Engineer: The starting design is an antibody Fv against a DUF982 domain-containing protein from Afipia.

Target sequence: MPWNSRFIKPIVPAKGRPIATLKDALDYISALPPSEQSAITQEIADAVEMAARGSGPLRPTEACMVRLVHGPIAIADEAPAEQPVTVRRGRPS

Starting design: VH: QVQLVQSGAEVKKPGASVKLSCKASGYTSVFVFINWVRQAPGQGLEWIGRIFAFSGKTSYAQKFQGRATLTADESTSTAYMELSSLRSEDTAVYFCARSDIHPRYAYLLYWGQGTLVTVSS VL: DIQMTQSPSSLSASVGDRVTITCRASQSIGSFLNWYQQKPGKAPKLLIYAASRLQSGVPSRFSGSGSGTDFTLTISSLQPEDFATYYCQQSKSTPSTFGQGTKVEIK

A model of the two together, with the target as the first chain:
Amino acid sequence: MPWNSRFIKPIVPAKGRPIATLKDALDYISALPPSEQSAITQEIADAVEMAARGSGPLRPTEACMVRLVHGPIAIADEAPAEQPVTVRRGRPS
Amino acid sequence: QVQLVQSGAEVKKPGASVKLSCKASGYTSVFVFINWVRQAPGQGLEWIGRIFAFSGKTSYAQKFQGRATLTADESTSTAYMELSSLRSEDTAVYFCARSDIHPRYAYLLYWGQGTLVTVSS
Amino acid sequence: DIQMTQSPSSLSASVGDRVTITCRASQSIGSFLNWYQQKPGKAPKLLIYAASRLQSGVPSRFSGSGSGTDFTLTISSLQPEDFATYYCQQSKSTPSTFGQGTKVEIK
């Protein structure tokens, strides 16, 4: 699947641009501050890359990204209270 | 509230295998990692591996690569760990623990009660 | 693999004491450092995540600090229920690894 493959519905984070494609999904993960990138975020990034190469399923990956962005309590929003809104380059593997 | 309930104690001989289970109840989700951690008597905590419950993808500590096998059955919300070629130093309490998909908060919040595995001749 | 070294391995303290436990990573882990409390015969309990964030329901006398390689767990005024073994854990890289533990005992 190409990187421009679209989600059924754009995922809208509390801050930042809507996540409408697999490319947007990887960009979101990669833009997380280095202090927020871990082995777990790398597993999710790998799932996005697999879907983009046609080696993984698009719809399950979309559902995974919904969980990552929105979580049980919109977990991504919880952390920004301690970090200013600044662009920091993440490290995809 | 999430609860992880593990299978009962096991007694095994060297060279055998054991398969432990970890059933999630309460609020459950397949978008989590189930981690396995063991603790030998009087010793510290040792991470064995984790499984992404959604995809079935696994990761292992090098020490357990080739001996440990993690699986998950999403229909029953149950994760399994099989450890083969058991040795006396594998005697330990084996815990399962859950971490959610959270790029900033990769932590083990929910723990099972632990399963004692005793390996003796 | 990232080695986590805790110190001290054990300590004796009295109720009311300020207790400090350190954890050092063999390479930078950012803030992917968690602290757990474990009592005999029980599963570990999460106290601190992301180096400094207090888990819900954990008393405010517990605090965590540090980033990169050097981390500290502090108990500002030790209570009777705090006598336990404490572990740090890095979740930056696979395999995840724990410190060796710090046993806090009654003086």

How does it sit?

Analyst: Structures and effects on binding are all computed here, not measured. H: and L: mark the heavy and light chains, numbered sequentially, and unprefixed residues are the target's.

H:Arg50 and H:Lys57 in CDR-H2 form salt bridges with Glu43, while neighbouring phenylalanines cover Ile40, Pro60 and Cys64. CDR-H3 pairs H:Asp100 with Arg67 and H:Arg104 with Glu36. The light chain lies along Ser35 to Ala39.

Engineer: What does H:P103G/H:R104S do in CDR-H3?

Analyst: Predicted binding is greatly improved, making this the current lead. Proline's packing on Thr41 and Leu68 gives way to a glycine backbone hydrogen bond with Arg67. Serine trades the Glu36 salt bridge for hydrogen bonds to Ser38 and the Glu36 backbone. The pose shifts, and the smaller residues may let the loop settle closer, though their effects can't be separated.

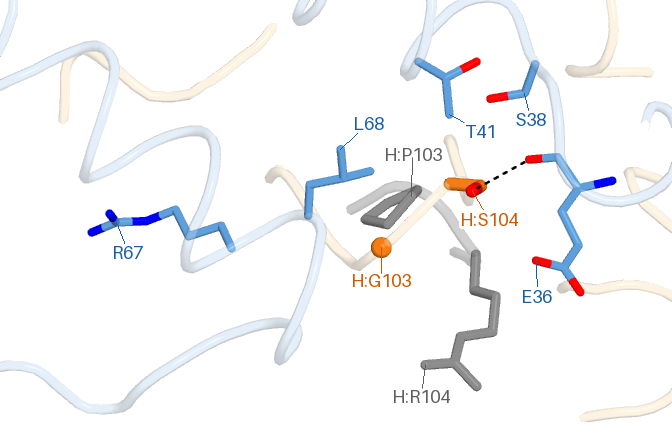
H:P103G/H:R104S near Glu36, Ser38 and Arg67, with old side chains gray, new ones orange and target residues blue. Dashes in these pictures mark polar contacts in a single prediction; the text counts only contacts that most of the models share.

Engineer: And H:I101V/H:G103L, in the same loop?

Analyst: It scores below the current lead. Valine keeps Ile44 and Arg67 but no longer reaches Cys64. Leucine loses glycine's backbone bond and finds no stable partner, so either substitution could be responsible.

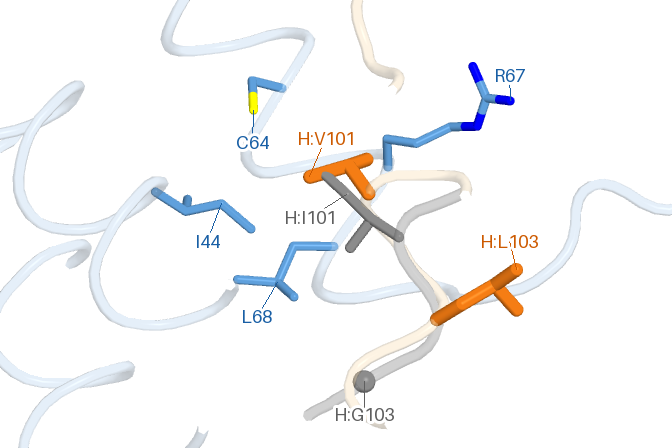
H:I101V/H:G103L beside Ile44, Cys64, Arg67 and Leu68.

Engineer: How does H:A53E/H:I101D compare?

Analyst: The predicted effect is strongly negative. H:53 in CDR-H2 makes no lasting contact either way. Aspartate gives up isoleucine's packing on Ile44, Cys64 and Arg67, only grazing the arginine, and the backbone bond from H:Gly103 disappears. A charge probably suits this largely hydrophobic patch poorly.

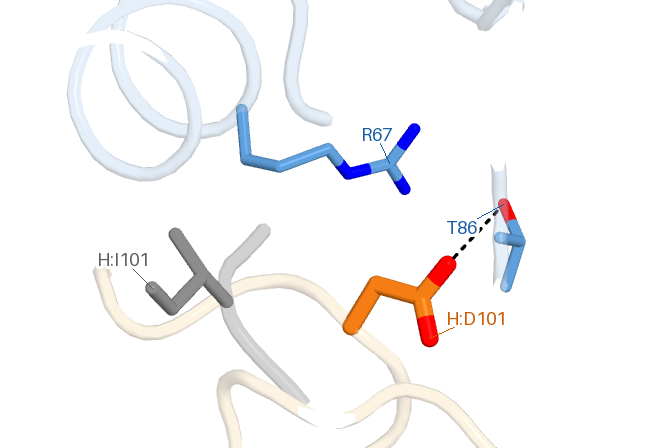
H:I101D with Arg67 and Thr86.

Engineer: What about H:K57A/H:S104D/H:A106S?

Analyst: It ranks lower. Alanine removes the salt bridges to Glu43 and Asp46. Aspartate keeps the bond to Ser38 but loses the one to Glu36, and H:Ser106 hardly meets Ile40, where alanine packs. Each loss could contribute.

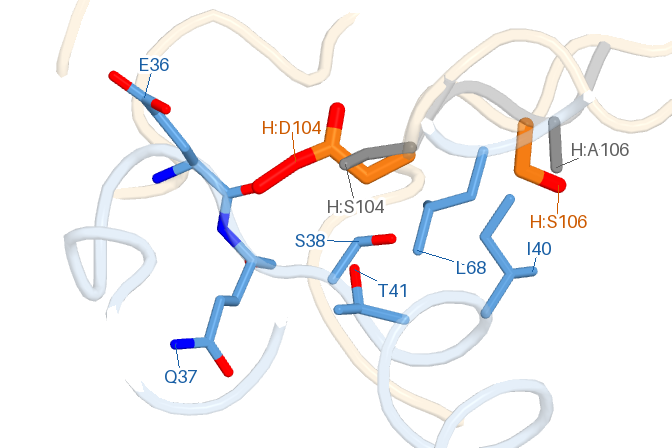
H:S104D/H:A106S near Glu36, Ser38 and Ile40.

Engineer: Where does H:V32D/H:S55T/L:S93D land?

Analyst: It scores above the current lead and replaces it. Two positions without steady contacts acquire them: H:Asp32 in CDR-H1 forms a salt bridge with Arg67, and H:Thr55 in CDR-H2 packs against Met50 and Pro57, plausibly through its added methyl. L:93 still just brushes Ala39. The gain belongs to the set, and comes despite H:Phe31 leaving Pro60, Ala63 and Cys64.

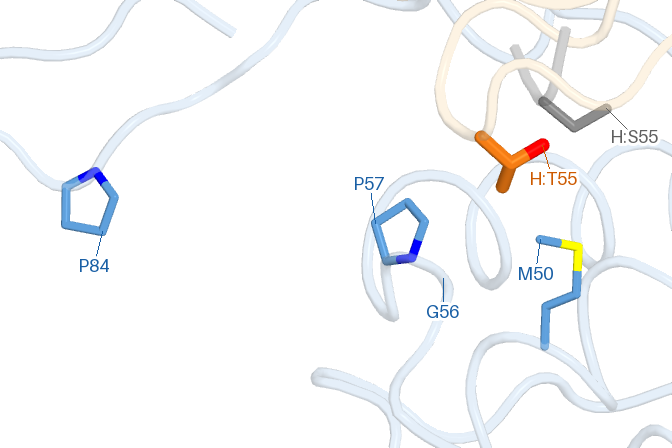
H:S55T beside Met50 and Pro57.

Engineer: What follows from H:T55Y/H:S59F/H:G103L?

Analyst: Predicted binding is sharply reduced. Tyrosine leaves Met50, reaching Ala47 and Thr61. Phenylalanine replaces serine's hydrogen bond to Glu43 with packing, and H:Lys57 loses its salt bridge there. The backbone bond at H:103 moves from Arg67 to Leu68. The added bulk may displace the polar network around Glu43.

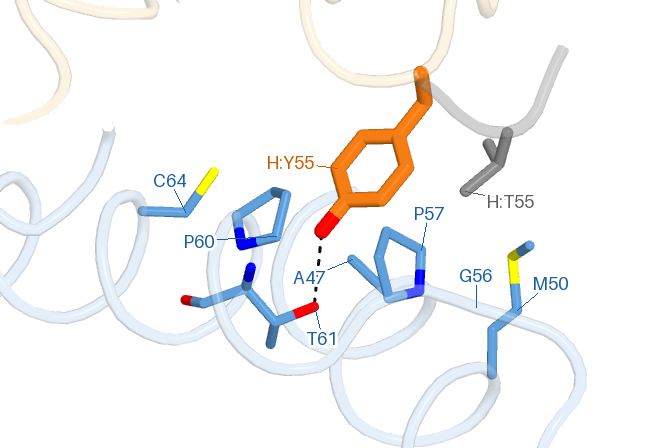
H:T55Y among Ala47, Met50, Pro57 and Thr61.

Engineer: And L:S91K/L:K92N in CDR-L3?

Analyst: It ranks far lower. In the current lead, L:Ser91 skims Ser38 and Ala39, while L:Lys92 hydrogen-bonds to the backbone of Gln37 and Ala39. The variant has no reliable modelled placement, so contacts can't explain the drop.

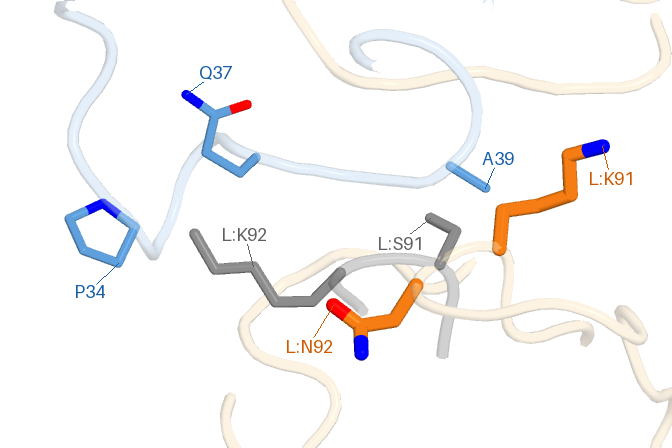
L:S91K/L:K92N with Pro34, Gln37 and Ala39.

Engineer: What does H:F52L do alone?

Analyst: Predicted binding is essentially unchanged, so the current lead stays. Leucine loses the ring's packing on Ala47 and Cys64, and some polar links to Glu43 go too. H:Phe54 picks up Thr61 and Cys64, and H:Phe33 reaches Ile44, which may compensate.

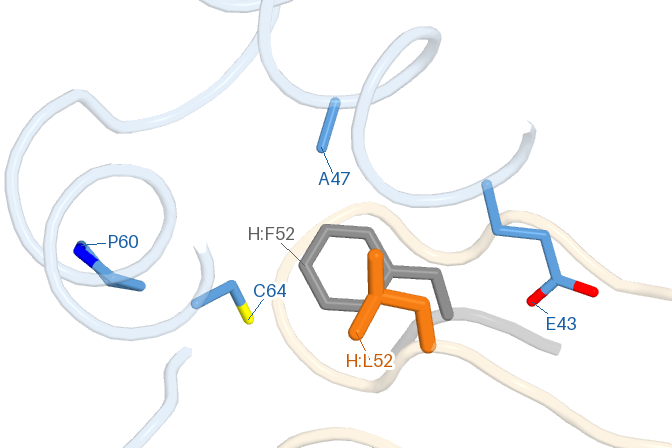
H:F52L near Glu43, Ala47 and Cys64.

Engineer: How does the round with H:D100L/H:G103D/H:S104R go?

Analyst: It is predicted to weaken binding greatly. Leucine drops the Arg67 salt bridge, and aspartate loses glycine's backbone bond to that residue. Arginine regains the Glu36 salt bridge and reaches Tyr28, Thr41 and Leu68, but the pose shifts and CDR-H2 loses packing on Ala47 and Met50. A well-connected side chain doesn't guarantee a better interface.

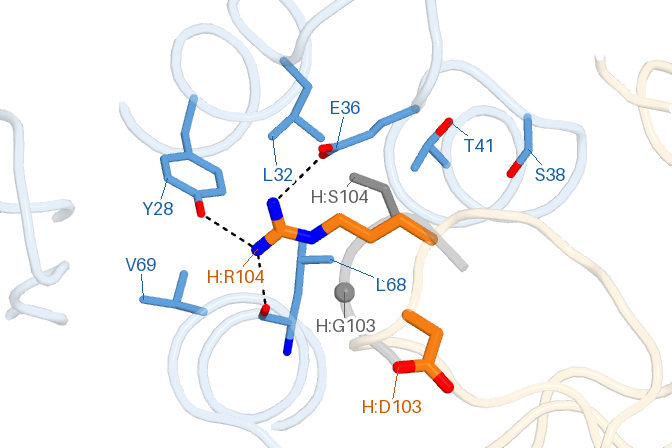
H:G103D/H:S104R near Tyr28, Glu36, Thr41 and Leu68.

Engineer: What about H:D32V/H:F54L?

Analyst: It scores level with the current lead and isn't kept. Valine gives up the Arg67 salt bridge. Leucine retains Pro60 and adds Pro57 and a backbone hydrogen bond to Arg88, while H:Phe31 returns to Pro60, Ala63 and Cys64. Gains and losses may cancel.

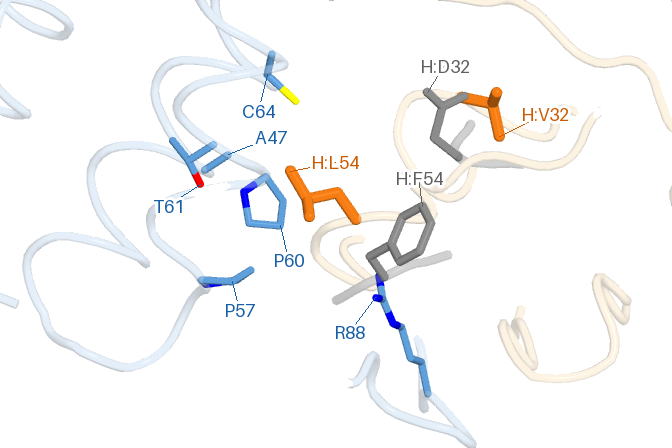
H:D32V/H:F54L with Pro57, Pro60, Cys64 and Arg88.

Engineer: And H:V30M/H:R50N/H:H102L?

Analyst: It scores far below the current lead. Methionine in CDR-H1 gains Pro60, and leucine in CDR-H3 keeps Gly71 while swapping Pro72 for Ile75. Asparagine, shorter and neutral, loses arginine's salt bridge and packing with Glu43. That is a plausible cause, though it isn't isolated.

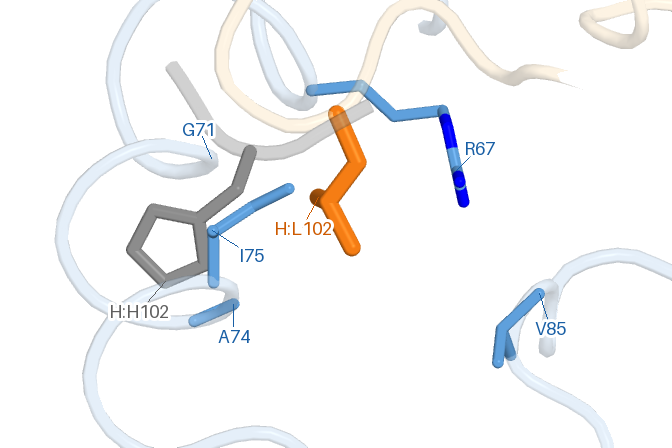
H:H102L near Arg67, Gly71 and Ile75.

Engineer: What happens with H:D100V?

Analyst: The predicted effect is positive, and this becomes the current lead. Valine exchanges the Arg67 salt bridge for packing on Pro72, and neighbouring H:Ile101 gains Ile44 and Cys64. The bridge from H:Asp32 to Arg67 also goes. Nonpolar fit seems worth more here than charge pairs, which must pay for shedding water.

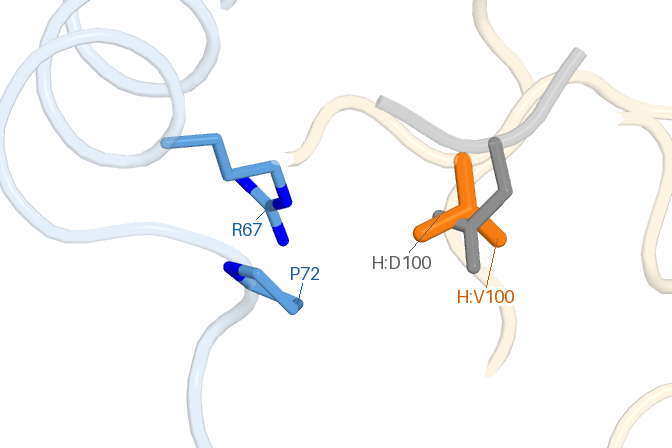
H:D100V with Arg67 and Pro72.

Engineer: How does H:V30P/H:K57R/L:S91Y fare?

Analyst: Predicted binding is much reduced. Proline loses valine's faint contact with Arg67. Arginine preserves the bridges to Glu43 and Asp46 and adds Met50. Tyrosine loses serine's backbone bond to Ala39, and H:Ile101 slips off Cys64 as the pose shifts. A large ring may fit poorly at L:91, though proline could also distort CDR-H1.

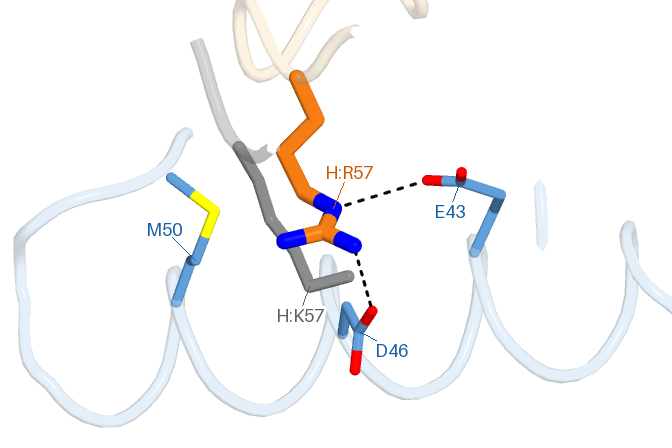
H:K57R beside Glu43, Asp46 and Met50.

Engineer: What about H:Y27I in CDR-H1?

Analyst: The predicted effect is neutral, and the current lead stands. Tyrosine only grazes Ile75 and isoleucine has no steady partner, so this position seems peripheral.

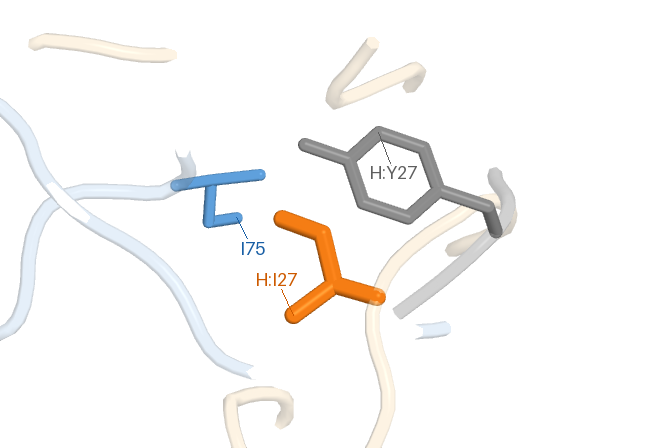
H:Y27I with Ile75.

Engineer: And H:V30I/H:T55L/L:F32Y?

Analyst: It ranks lower. Isoleucine makes no lasting contact, while leucine extends threonine's Met50 packing to Ala47 and Pro57. Tyrosine in CDR-L1 replaces packing on Ser35 with a hydrogen bond to its backbone. The pose shifts, costing the bonds from H:Ser59 to Glu43 and H:Ser104 to Glu36, which may outweigh the additions.

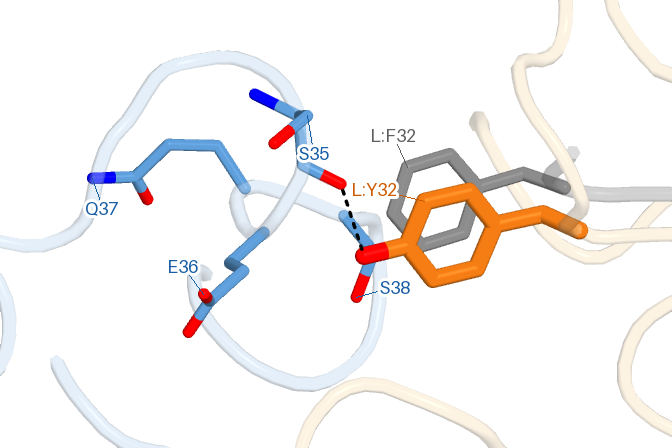
L:F32Y along Ser35, Glu36, Gln37 and Ser38.

Engineer: What does L:K92Y do?

Analyst: Predicted binding is about unchanged, so it isn't adopted. Tyrosine loses lysine's hydrogen bonds to the backbone of Pro34 and Gln37, while L:Phe32 gains packing on Gln37. The main-chain bond with Ala39 survives, and may matter more than the side chain.

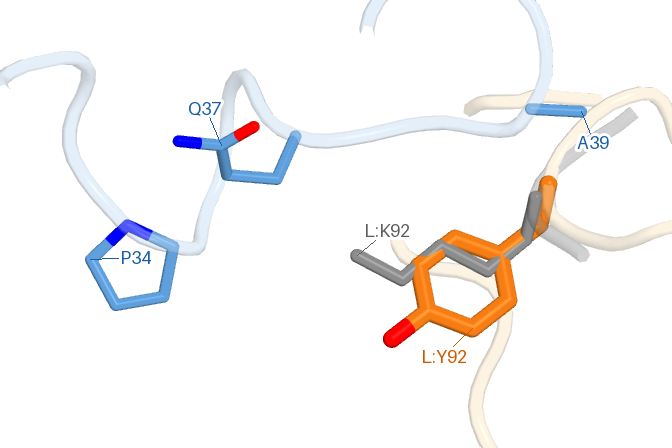
L:K92Y near Pro34, Gln37 and Ala39.

Engineer: Which design is best overall?

Analyst: The one carrying H:V32D/H:S55T/H:D100V/H:P103G/H:R104S/L:S93D. It ranks far higher than the start, with a confidently predicted interface.

Final design: VH: QVQLVQSGAEVKKPGASVKLSCKASGYTSVFDFINWVRQAPGQGLEWIGRIFAFTGKTSYAQKFQGRATLTADESTSTAYMELSSLRSEDTAVYFCARSVIHGSYAYLLYWGQGTLVTVSS VL: DIQMTQSPSSLSASVGDRVTITCRASQSIGSFLNWYQQKPGKAPKLLIYAASRLQSGVPSRFSGSGSGTDFTLTISSLQPEDFATYYCQQSKDTPSTFGQGTKVEIK

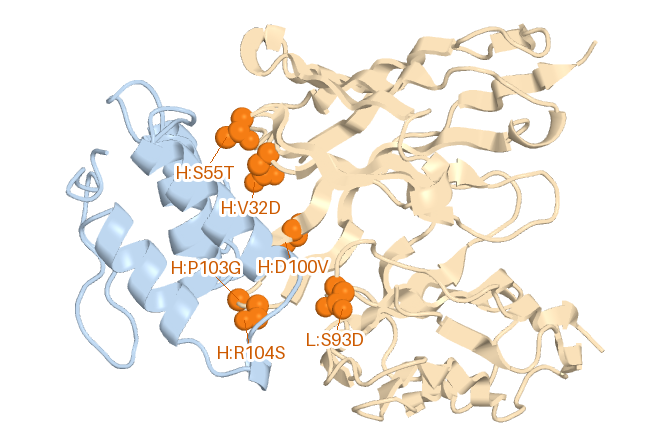
The whole final complex, with the target pale blue, the binder pale orange and side chains that differ from the start as orange spheres.

Engineer: So what does this target want from a binder?

Analyst: The predictions favor positive side chains at H:50 and H:57 facing the helix bearing Glu43 and Asp46, supported by serine at H:59. Around them they favor nonpolar packing: H:Phe33 and H:Ala106 on Ile40, phenylalanine or leucine at H:52 and H:54, and compact threonine at H:55 against Met50.

In CDR-H3, they favor valine at H:100 against Pro72, isoleucine at H:101 across Ile44, Cys64 and Arg67, and small glycine and serine at H:103 and H:104 for hydrogen bonds involving the backbone. The light chain contributes L:Phe32 packing along Ser35 to Ser38, and main-chain bonds to Ala39 from L:Ser91 and L:92, where lysine or tyrosine serves.

They disfavor removing the positive charges near Glu43, placing a charge at H:101, or enlarging H:55, H:103 or L:91, although those warnings all come from combined substitutions. A salt bridge to Arg67 appears dispensable when good packing takes its place.